# Fitting a nanobody to a bacterial HPr domain

A surface that mixes charged and hydrophobic groups poses a double problem. A binder must cover the nonpolar side chains while finding partners for the charges and backbone groups it takes away from water. The site on this bacterial HPr domain-containing protein is such a surface, with arginines and aspartates flanking an aliphatic patch. All structures and effects on binding described here are computed rather than measured, and the predictions may be mistaken.

Target sequence: MKPLEKELTVNNPNGVHGRVASHLARIAGTYDATVHIVYEKTAIDCTAILDVLSMGLVYGTRLKIRIGGRERKKAMAEVEKLFFRRDDP

Starting nanobody sequence: QVQLVESGGGLVQAGGSLRLSCAASGRTFSLDEMGWFRQAPGKEREFVAAINLSRGRTYYADSVKGRFTISRDNAKNTVYLQMNSLKPEDTAVYYCAAIDLDVVYDYPDVWAYWGQGTQVTVSS

Modelled complex:
């Protein structure tokens, strides 16, 4: 089963801070899917909120989201909505 | 809605070992990570170790790598810190802390819950 990959931009002016990171971790844990952020040759499992926060993903950062698993399309749709937001979730 | 209770602290000679426990109770379903911080007299609180409860990913401060091991028992909502090869500079109050995905506030960090602390004293 081939993973989905999509390039997304961080649209939140405060970056991927605690509130955004916690919603991303919830999406990663909700679906039958494995959600990774790929940035600067590093792939981070989004269930690991401390790794996500440590990446320092600021407003305007371009990154890839890689999602595998049976529900990868549903998870990707939720991740896209989260990254498209300009306000805190 | 979540209480954290540490145990296992005490007095030990340098080179010795202690095992700390932190039991979580209350609404624990949305806890993402649990970990340990410590604070020595006159110093800022510093991170020691953490574990992701769903996938088991662990984190350690450089000063404790190779000597301390964090582990979890999700059935008991408990994390453990095995501290080996203890040094006098490990002397501190050790605090358990947790990250809760349901609690999203304008906090400077994500650690929402804190225990009362347990004293660890390492004598030379």
């Amino acid at each position: 089963m081939k993973p989905l990959e999509k390039e997304l931009t961080v649209n939140n002016p405060n970056g991927v801070h605690g509130r955004v990171a916690s919603h991303l971790a919830r999406i990663a844990g909700t679906y039958d899917a494995t959600v990774h952020i790929v940035y600067e040759k590093t792939a981070i499992d989004c269930t690991a909120i401390l790794d996500v926060l440590s990446m320092g993903l600021v407003y305007g950062t371009r990154l890839k989201i890689r999602i595998g698993g049976r529900e990868r399309k549903k998870a990707m749709a939720e991740v896209e909505k989260l990254f498209f937001r300009r306000d805190d979730p | 809605q979540v209480q954290l209770v540490e145990s296992g602290g005490g007095l030990v000679q340098a080179g010795g070992s202690l095992r700390l426990s932190c039991a979580a109770s209350g609404r624990t379903f949305s806890l993402d990570e649990m970990g340990w911080f410590r604070q020595a007299p006159g110093k800022e609180r510093e991170f020691v170790a953490a574990i992701n409860l769903s996938r088991g990913r662990t984190y350690y401060a450089d000063s404790v790598k190779g000597r301390f091991t964090i582990s979890r028992d999700n059935a008991k909502n408990t994390v453990y810190l095995q501290m080996n090869s203890l040094k006098p500079e490990d002397t501190a109050v050790y605090y358990c802390a947790a990250i809760d995905l349901d609690v999203v506030y304008d906090y400077p960090d994500v650690w929402a819950y804190w225990g009362q602390g347990t004293q660890v004293t390492v004598s030379s």

Residues are numbered sequentially along each chain, without an antibody numbering scheme. The target offers a helical stretch from G18 to R26, a second from I49 to L53, and the neighbouring strand and loop residues D45, T47 and A48. Every substitution is in the nanobody, and each trial is compared with the working design, the best one so far, which is initially the starting sequence.

## CDR2 and the target's acidic edge

Trial 1 combines R57→W with D106→E and is predicted to weaken binding greatly. In CDR2, R57 forms a salt bridge with target D51, whereas D106 in CDR3 has no persistent contact. Tryptophan cannot complement a carboxylate's charge, making position 57 the likelier cause. The variant cannot be placed reliably on the target, however, so its contacts are unknown.

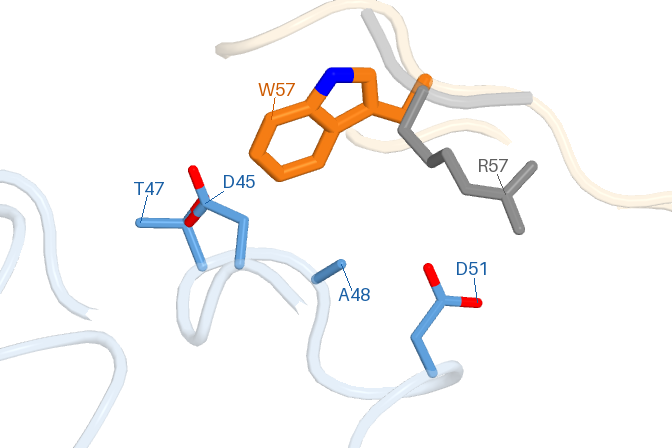
R57→W beside target D45, T47, A48 and D51, with the old side chain gray, the new one orange and target residues blue. Only one of the repeated predictions is pictured each time, with dashes for its possible hydrogen bonds; some don't hold up in repeat predictions, and the text doesn't count them.

In trial 2, D32→I and N52→V give a predicted loss. D32 in CDR1 only grazes target T47 and I49, but N52 in CDR2 hydrogen-bonds to the T47 backbone. Valine has no polar side-chain group to continue that bond. This may matter, although no dependable model of the complex emerges.

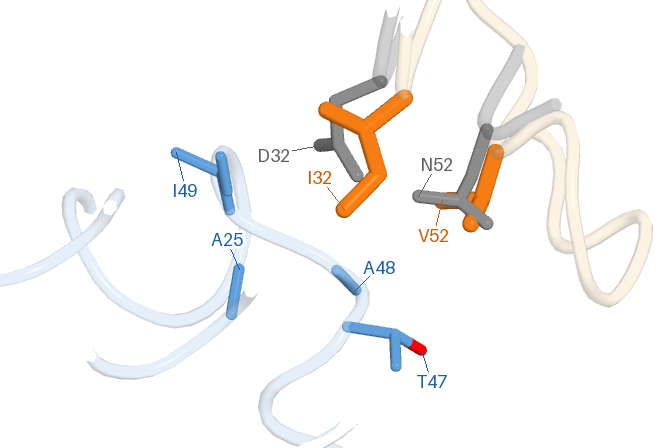
D32→I and N52→V near target A25, T47, A48 and I49.

Trial 3, R57→Q with V104→K, underperforms in silico. Glutamine can hydrogen-bond but lacks the charge that pairs with target D51. Lysine replaces a CDR3 valine that brushes target S22, putting a positive charge near a helix already bearing arginines. Either could be unfavorable, and the binding arrangement is too uncertain to decide.

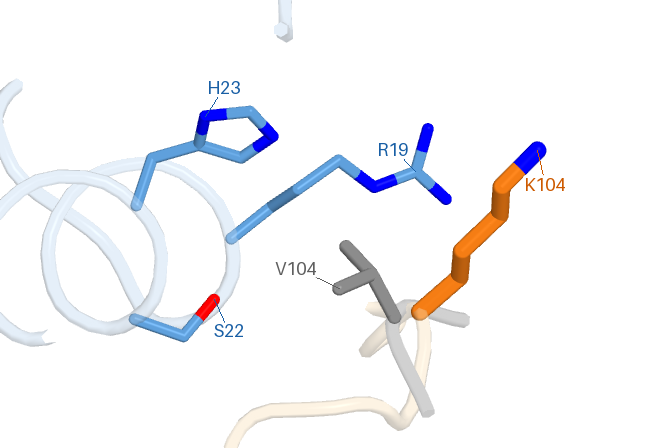
V104→K near target R19, S22 and H23.

The three substitutions of trial 4, S54→G, D102→S and Y105→I, are together expected to hurt. In CDR3, S102 only skims target R26, where the aspartate made a salt bridge. G54 in CDR2 gives up a faint contact with target T47, and nanobody E33 loses its hydrogen bonds to the backbone of target I49 and L50. I105 goes beyond tyrosine's glancing contact with target R19, bonding to it backbone to backbone and packing on G18, but this apparently cannot offset the losses.

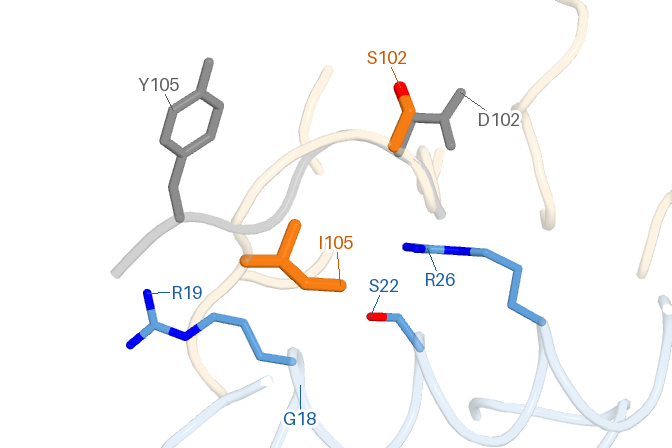
Y105→I and D102→S with target G18, R19, S22 and R26.

Trial 5 introduces R55→K and D102→R, for a large predicted loss. R55 in CDR2 pairs with target D45 and lies against T47, and lysine retains its charge. Arginine at 102 reverses a charge, setting a cation opposite target R26. Repulsion there is the more natural suspect, though no trustworthy structure is available to show it.

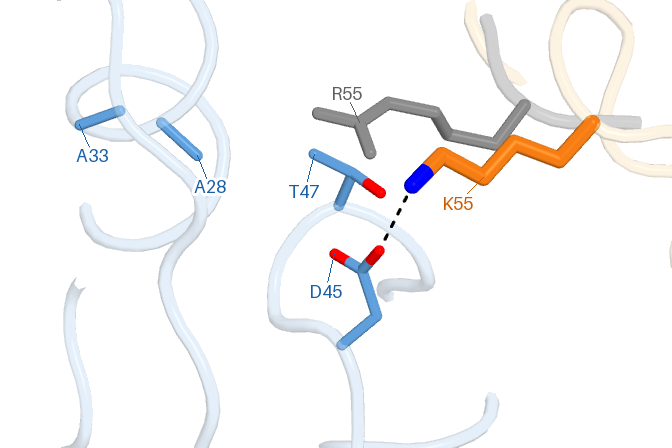
R55→K near target D45, T47, A28 and A33.

## Around target I49, L50 and D51

In trial 6, E33→M, A50→F and N52→K are predicted to be strongly deleterious. E33 in CDR1 both packs against target I49 and L50 and hydrogen-bonds to their backbone, and methionine could supply only the packing. Phenylalanine adds bulk where nanobody A50 just reaches target L50, while lysine replaces the short amide that bonds to target T47. Crowding and lost hydrogen bonds are plausible, but the complex is not modelled with confidence.

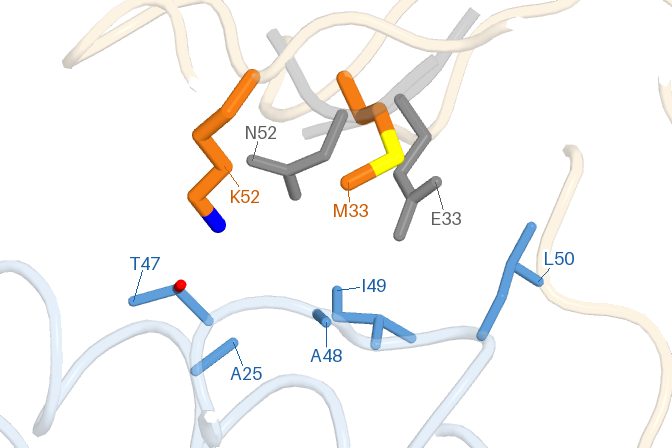
E33→M and N52→K beside target T47, A48, I49 and L50.

Trial 7 pairs D32→E with S54→G and is predicted to weaken binding. The longer acid makes only marginal contacts with target A25, T47 and I49, and G54 again loses touch with T47. Nanobody Y107 and V110 gain packing on target H17 and G18, respectively, but E33 loses its bonds to the target backbone and R55 leaves target T47. E33 behaves the same way in trial 4, so the shared glycine may be unsettling this region.

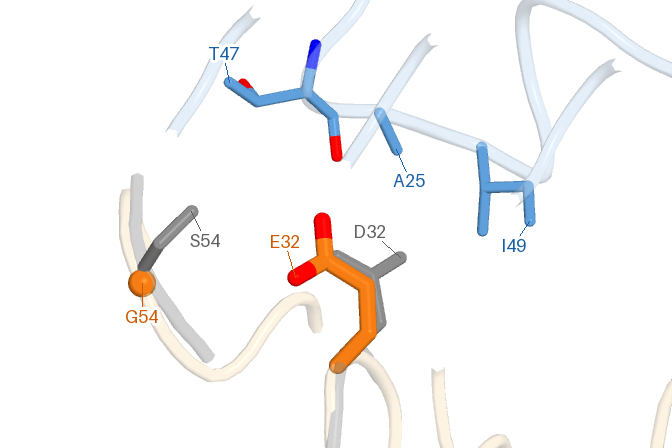
D32→E and S54→G near target A25, T47 and I49.

With E33→Y and Y105→W, trial 8 underperforms the working design in silico. Y33 preserves the packing on target I49 and L50 and a bond to the L50 backbone, but not the bond to I49. W105 rests on target R26, and nanobody V110 reaches target G18. Meanwhile nanobody N52 and R55 lose their bond and packing at target T47, and I99 parts from target I49. The larger rings may win contacts at the price of displacing their neighbours.

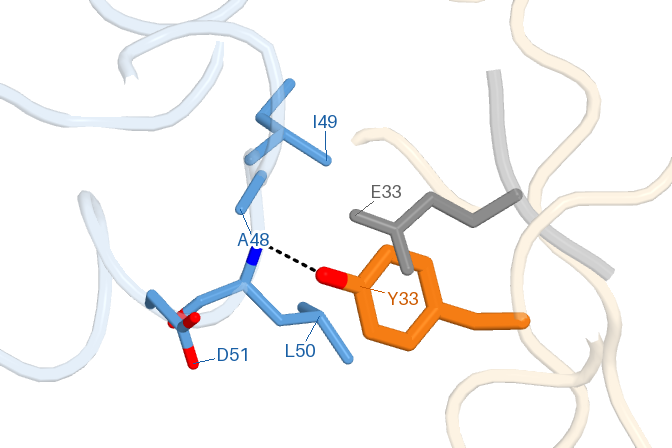
E33→Y with target A48, I49, L50 and D51.

Trial 9, Y59→F with D102→W, is expected to hurt. Y59 in CDR2 packs on target L50 and D51 and hydrogen-bonds to D51, and phenylalanine keeps the ring without the hydroxyl. Tryptophan could lie against target R26 but cannot form a salt bridge. Both substitutions thus remove a polar partner for a target charge, a possible explanation that the uncertain model cannot confirm.

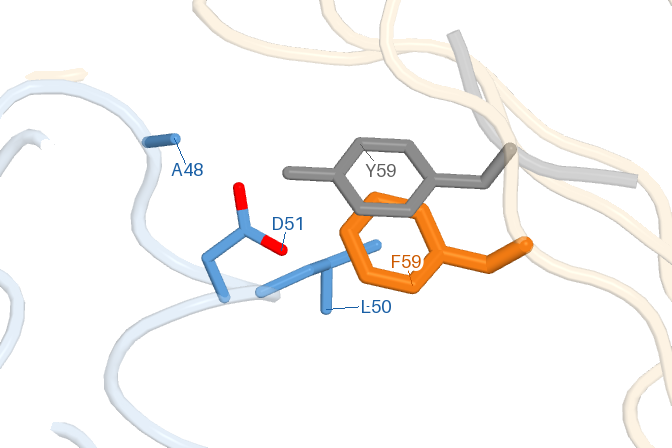
Y59→F beside target A48, L50 and D51.

## CDR3 against the target helices

A large predicted loss follows R57→S, L101→N and D102→G in trial 10. L101 in CDR3 packs on target S22 and A25, and its backbone hydrogen-bonds to R26. Asparagine makes this hydrophobic contact point polar, while the other substitutions remove the charges facing target D51 and R26. No reliable complex results, and the damage cannot be assigned to one position.

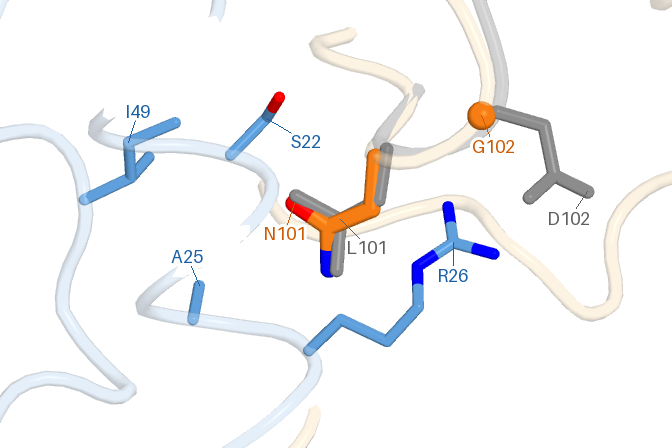
L101→N and D102→G, laid onto the earlier design's pose, with target S22, A25, R26 and I49.

Trial 11 makes the conservative substitutions R57→K and D102→E, and is predicted to weaken binding sharply. Both charges survive, yet the nanobody has no well-defined position on the target. Lysine lacks arginine's flat, branched hydrogen-bonding group, and glutamate reaches farther than aspartate. At least one of the salt bridges to target D51 and R26 may therefore depend on geometry as well as charge.

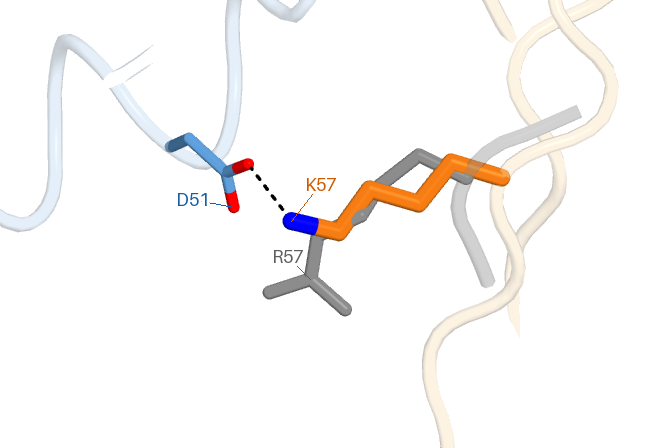
R57→K beside target D51.

In trial 12, N52→F, Y59→F and L101→F underperform by a wide margin in silico. The side chains at 52 and 59 can no longer hydrogen-bond to target T47 and D51, and a rigid ring replaces the leucine against target S22 and A25. The binding mode is unresolved, but extra hydrophobic surface seems a poor exchange for specific bonds and fit.

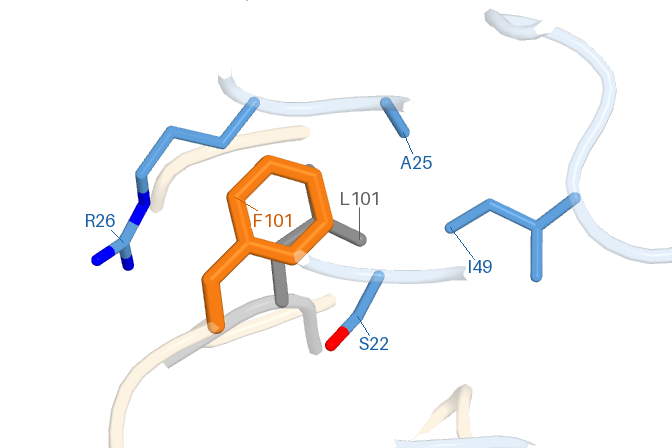
L101→F near target S22, A25, R26 and I49.

Trial 13 joins I99→L to Y105→R and is expected to hurt considerably. I99 in CDR3 packs on target I49 and L50, and leucine offers the same volume with different branching. Arginine at 105 brings a positive charge close to target R19. Altered packing or repulsion could be responsible, and no credible structure distinguishes them.

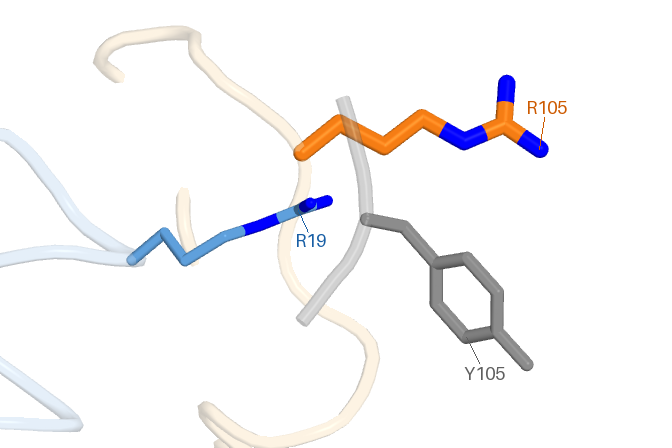
Y105→R near target R19.

The substitutions Y59→F and L101→I in trial 14 are predicted to be highly deleterious. Chemically they are small: the hydroxyl that bonds to target D51 disappears, and the branch of the side chain facing target S22 and A25 moves toward its own backbone. The complex again cannot be modelled reliably, which suggests that at least one of these positions demands an exact fit.

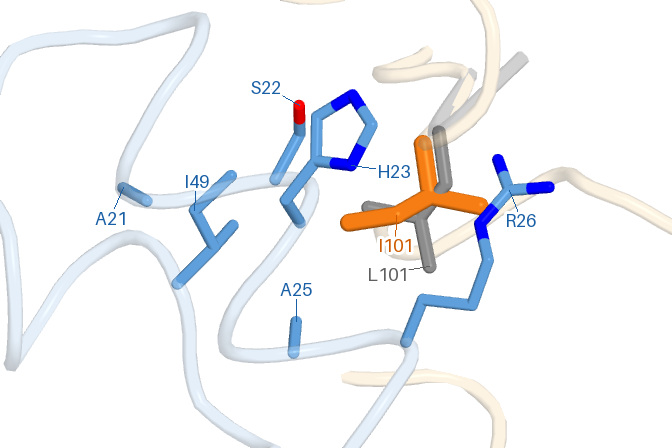
L101→I, laid onto the earlier design's pose, with target S22, A25, R26 and I49.

For trial 15, R57→T with L101→P, the result is a large predicted loss. Threonine is too short and lacks the charge to replace the salt bridge to target D51. Proline removes leucine's reach toward target S22 and A25 and constrains a backbone that bonds to R26. These remain chemical inferences, since the variant's placement is uncertain.

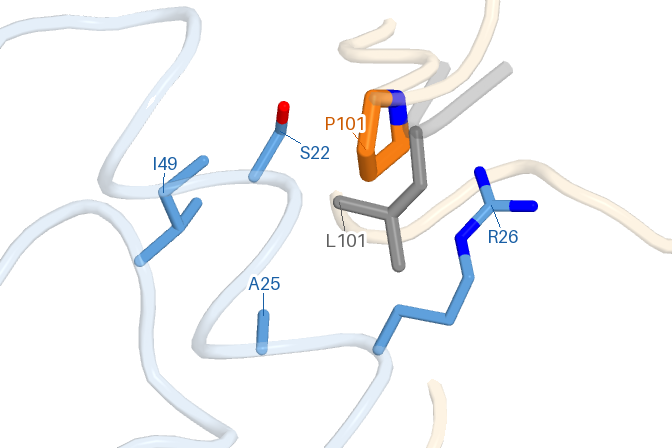
L101→P, laid onto the earlier design's pose, near target S22, A25, R26 and I49.

Trial 16 combines S30→D with V110→L and is predicted to strengthen binding. S30 in CDR1 has no lasting contact, but D30 forms a salt bridge with target R26. In CDR3, L110 packs on target L53 as valine did, with a larger nonpolar side chain. Either or both may account for the gain. It comes although nanobody E33 loses its bonds to the target backbone and L101 its bond to target R26, so those bonds alone do not decide the outcome. Both substitutions enter the working design.

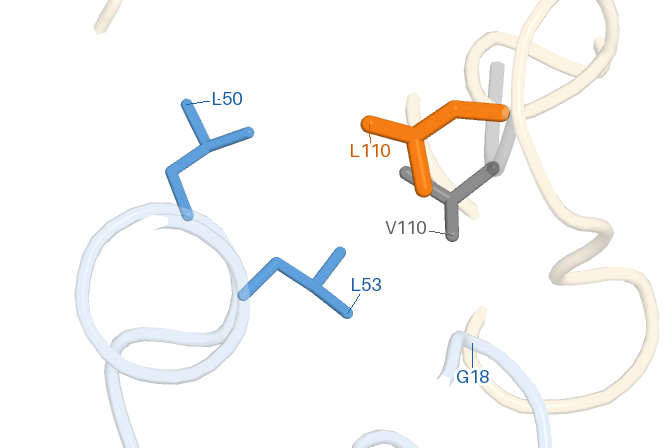
V110→L with target G18, L50 and L53.

## The loops around target T47 and S22

In trial 17, D32→N and Y107→G give a large predicted gain. In the working design, D32 packs on target I49 and hydrogen-bonds to its backbone. N32 keeps the packing but bonds to the backbone of target T47, and nanobody E33 recovers its bond to I49. An amide can donate as well as accept hydrogen bonds, and may relieve the crowding of negative charge among nanobody residues 30, 32 and 33.

Position 107 in CDR3 has no stable contact before or after, so contacts cannot explain any contribution from the glycine. Nanobody I99 and L101 lose their packing on target I49 and A25, respectively. The two substitutions are not tested separately, and both are carried forward.

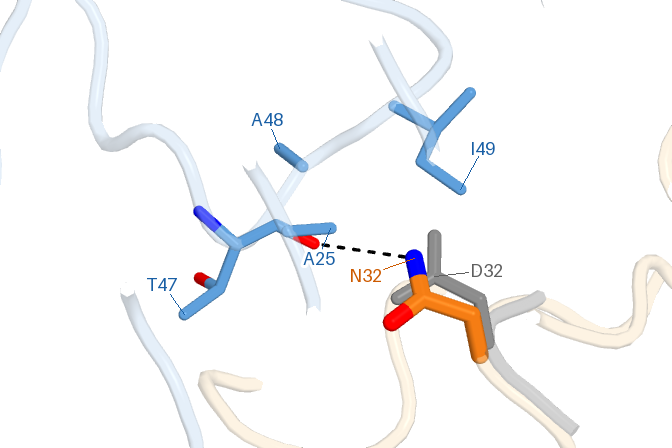
D32→N beside target A25, T47, A48 and I49.

Trial 18, with R55→I, V104→L and Y105→M, outperforms the working design in silico. I55 packs on target D45, giving up arginine's salt bridge and its contact with T47, so that ion pair appears dispensable in this setting. L104 keeps valine's packing on target G18 and S22 and extends to I49. Whereas Y105 has no steady contact in the working design, M105 lies across target S22, H23 and R26 and makes a backbone hydrogen bond to R19. Nanobody L101 also gains packing on target A25 and I49. Fuller coverage of the helix probably contributes, though no single substitution can be credited. All three are kept.

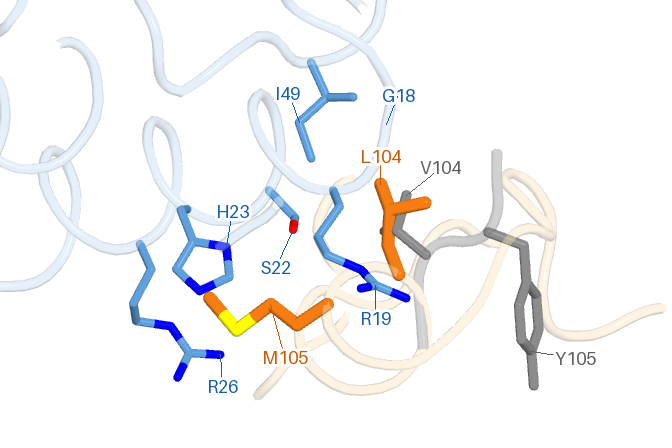
V104→L and Y105→M with target G18, R19, S22, H23, R26 and I49.

## What the target wants from a binder

The design from trial 18 is the best overall. It carries S30→D, D32→N, R55→I, V104→L, Y105→M, Y107→G and V110→L, its interface is modelled with confidence, and it is predicted to bind far better than the starting nanobody.

Final nanobody sequence: QVQLVESGGGLVQAGGSLRLSCAASGRTFDLNEMGWFRQAPGKEREFVAAINLSIGRTYYADSVKGRFTISRDNAKNTVYLQMNSLKPEDTAVYYCAAIDLDVLMDGPDLWAYWGQGTQVTVSS

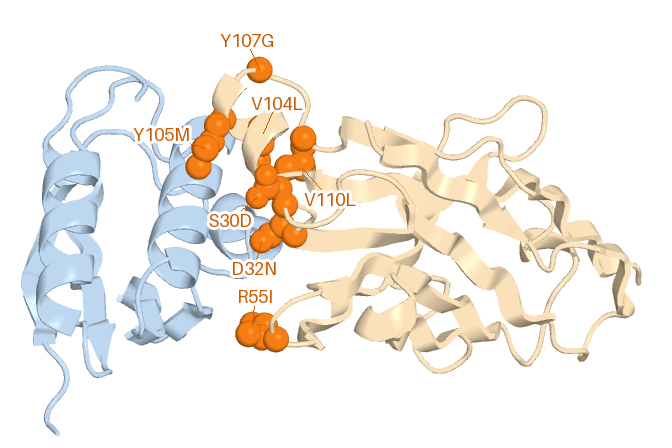
The whole final complex, with the target pale blue, the nanobody pale orange and the side chains that differ from the start shown as orange spheres.

The predictions favor well-matched polar partners around a nonpolar center. Target R26 is met by aspartates at nanobody positions 30 and 102, and target D51 by R57 and the hydroxyl of Y59. The target backbone at T47 and I49 takes hydrogen bonds from nanobody N32, N52 and E33. Nanobody I99, W111 and L110 cover target L50 and L53, while the flexible nonpolar side chains of nanobody L101, L104 and M105 cover the helix from target G18 to R26, with the two leucines also reaching I49.

The models argue against placing positive charge near target R19 and R26, bulky residues at nanobody positions 33 and 52, or glycine at 54. Every trial that replaces nanobody N52, R57, Y59, L101 or D102 is a predicted loss, even when the replacement is conservative. Because those substitutions always come with others, the evidence is collective, but it favors preserving these residues and adding complementary charge and aliphatic packing around them.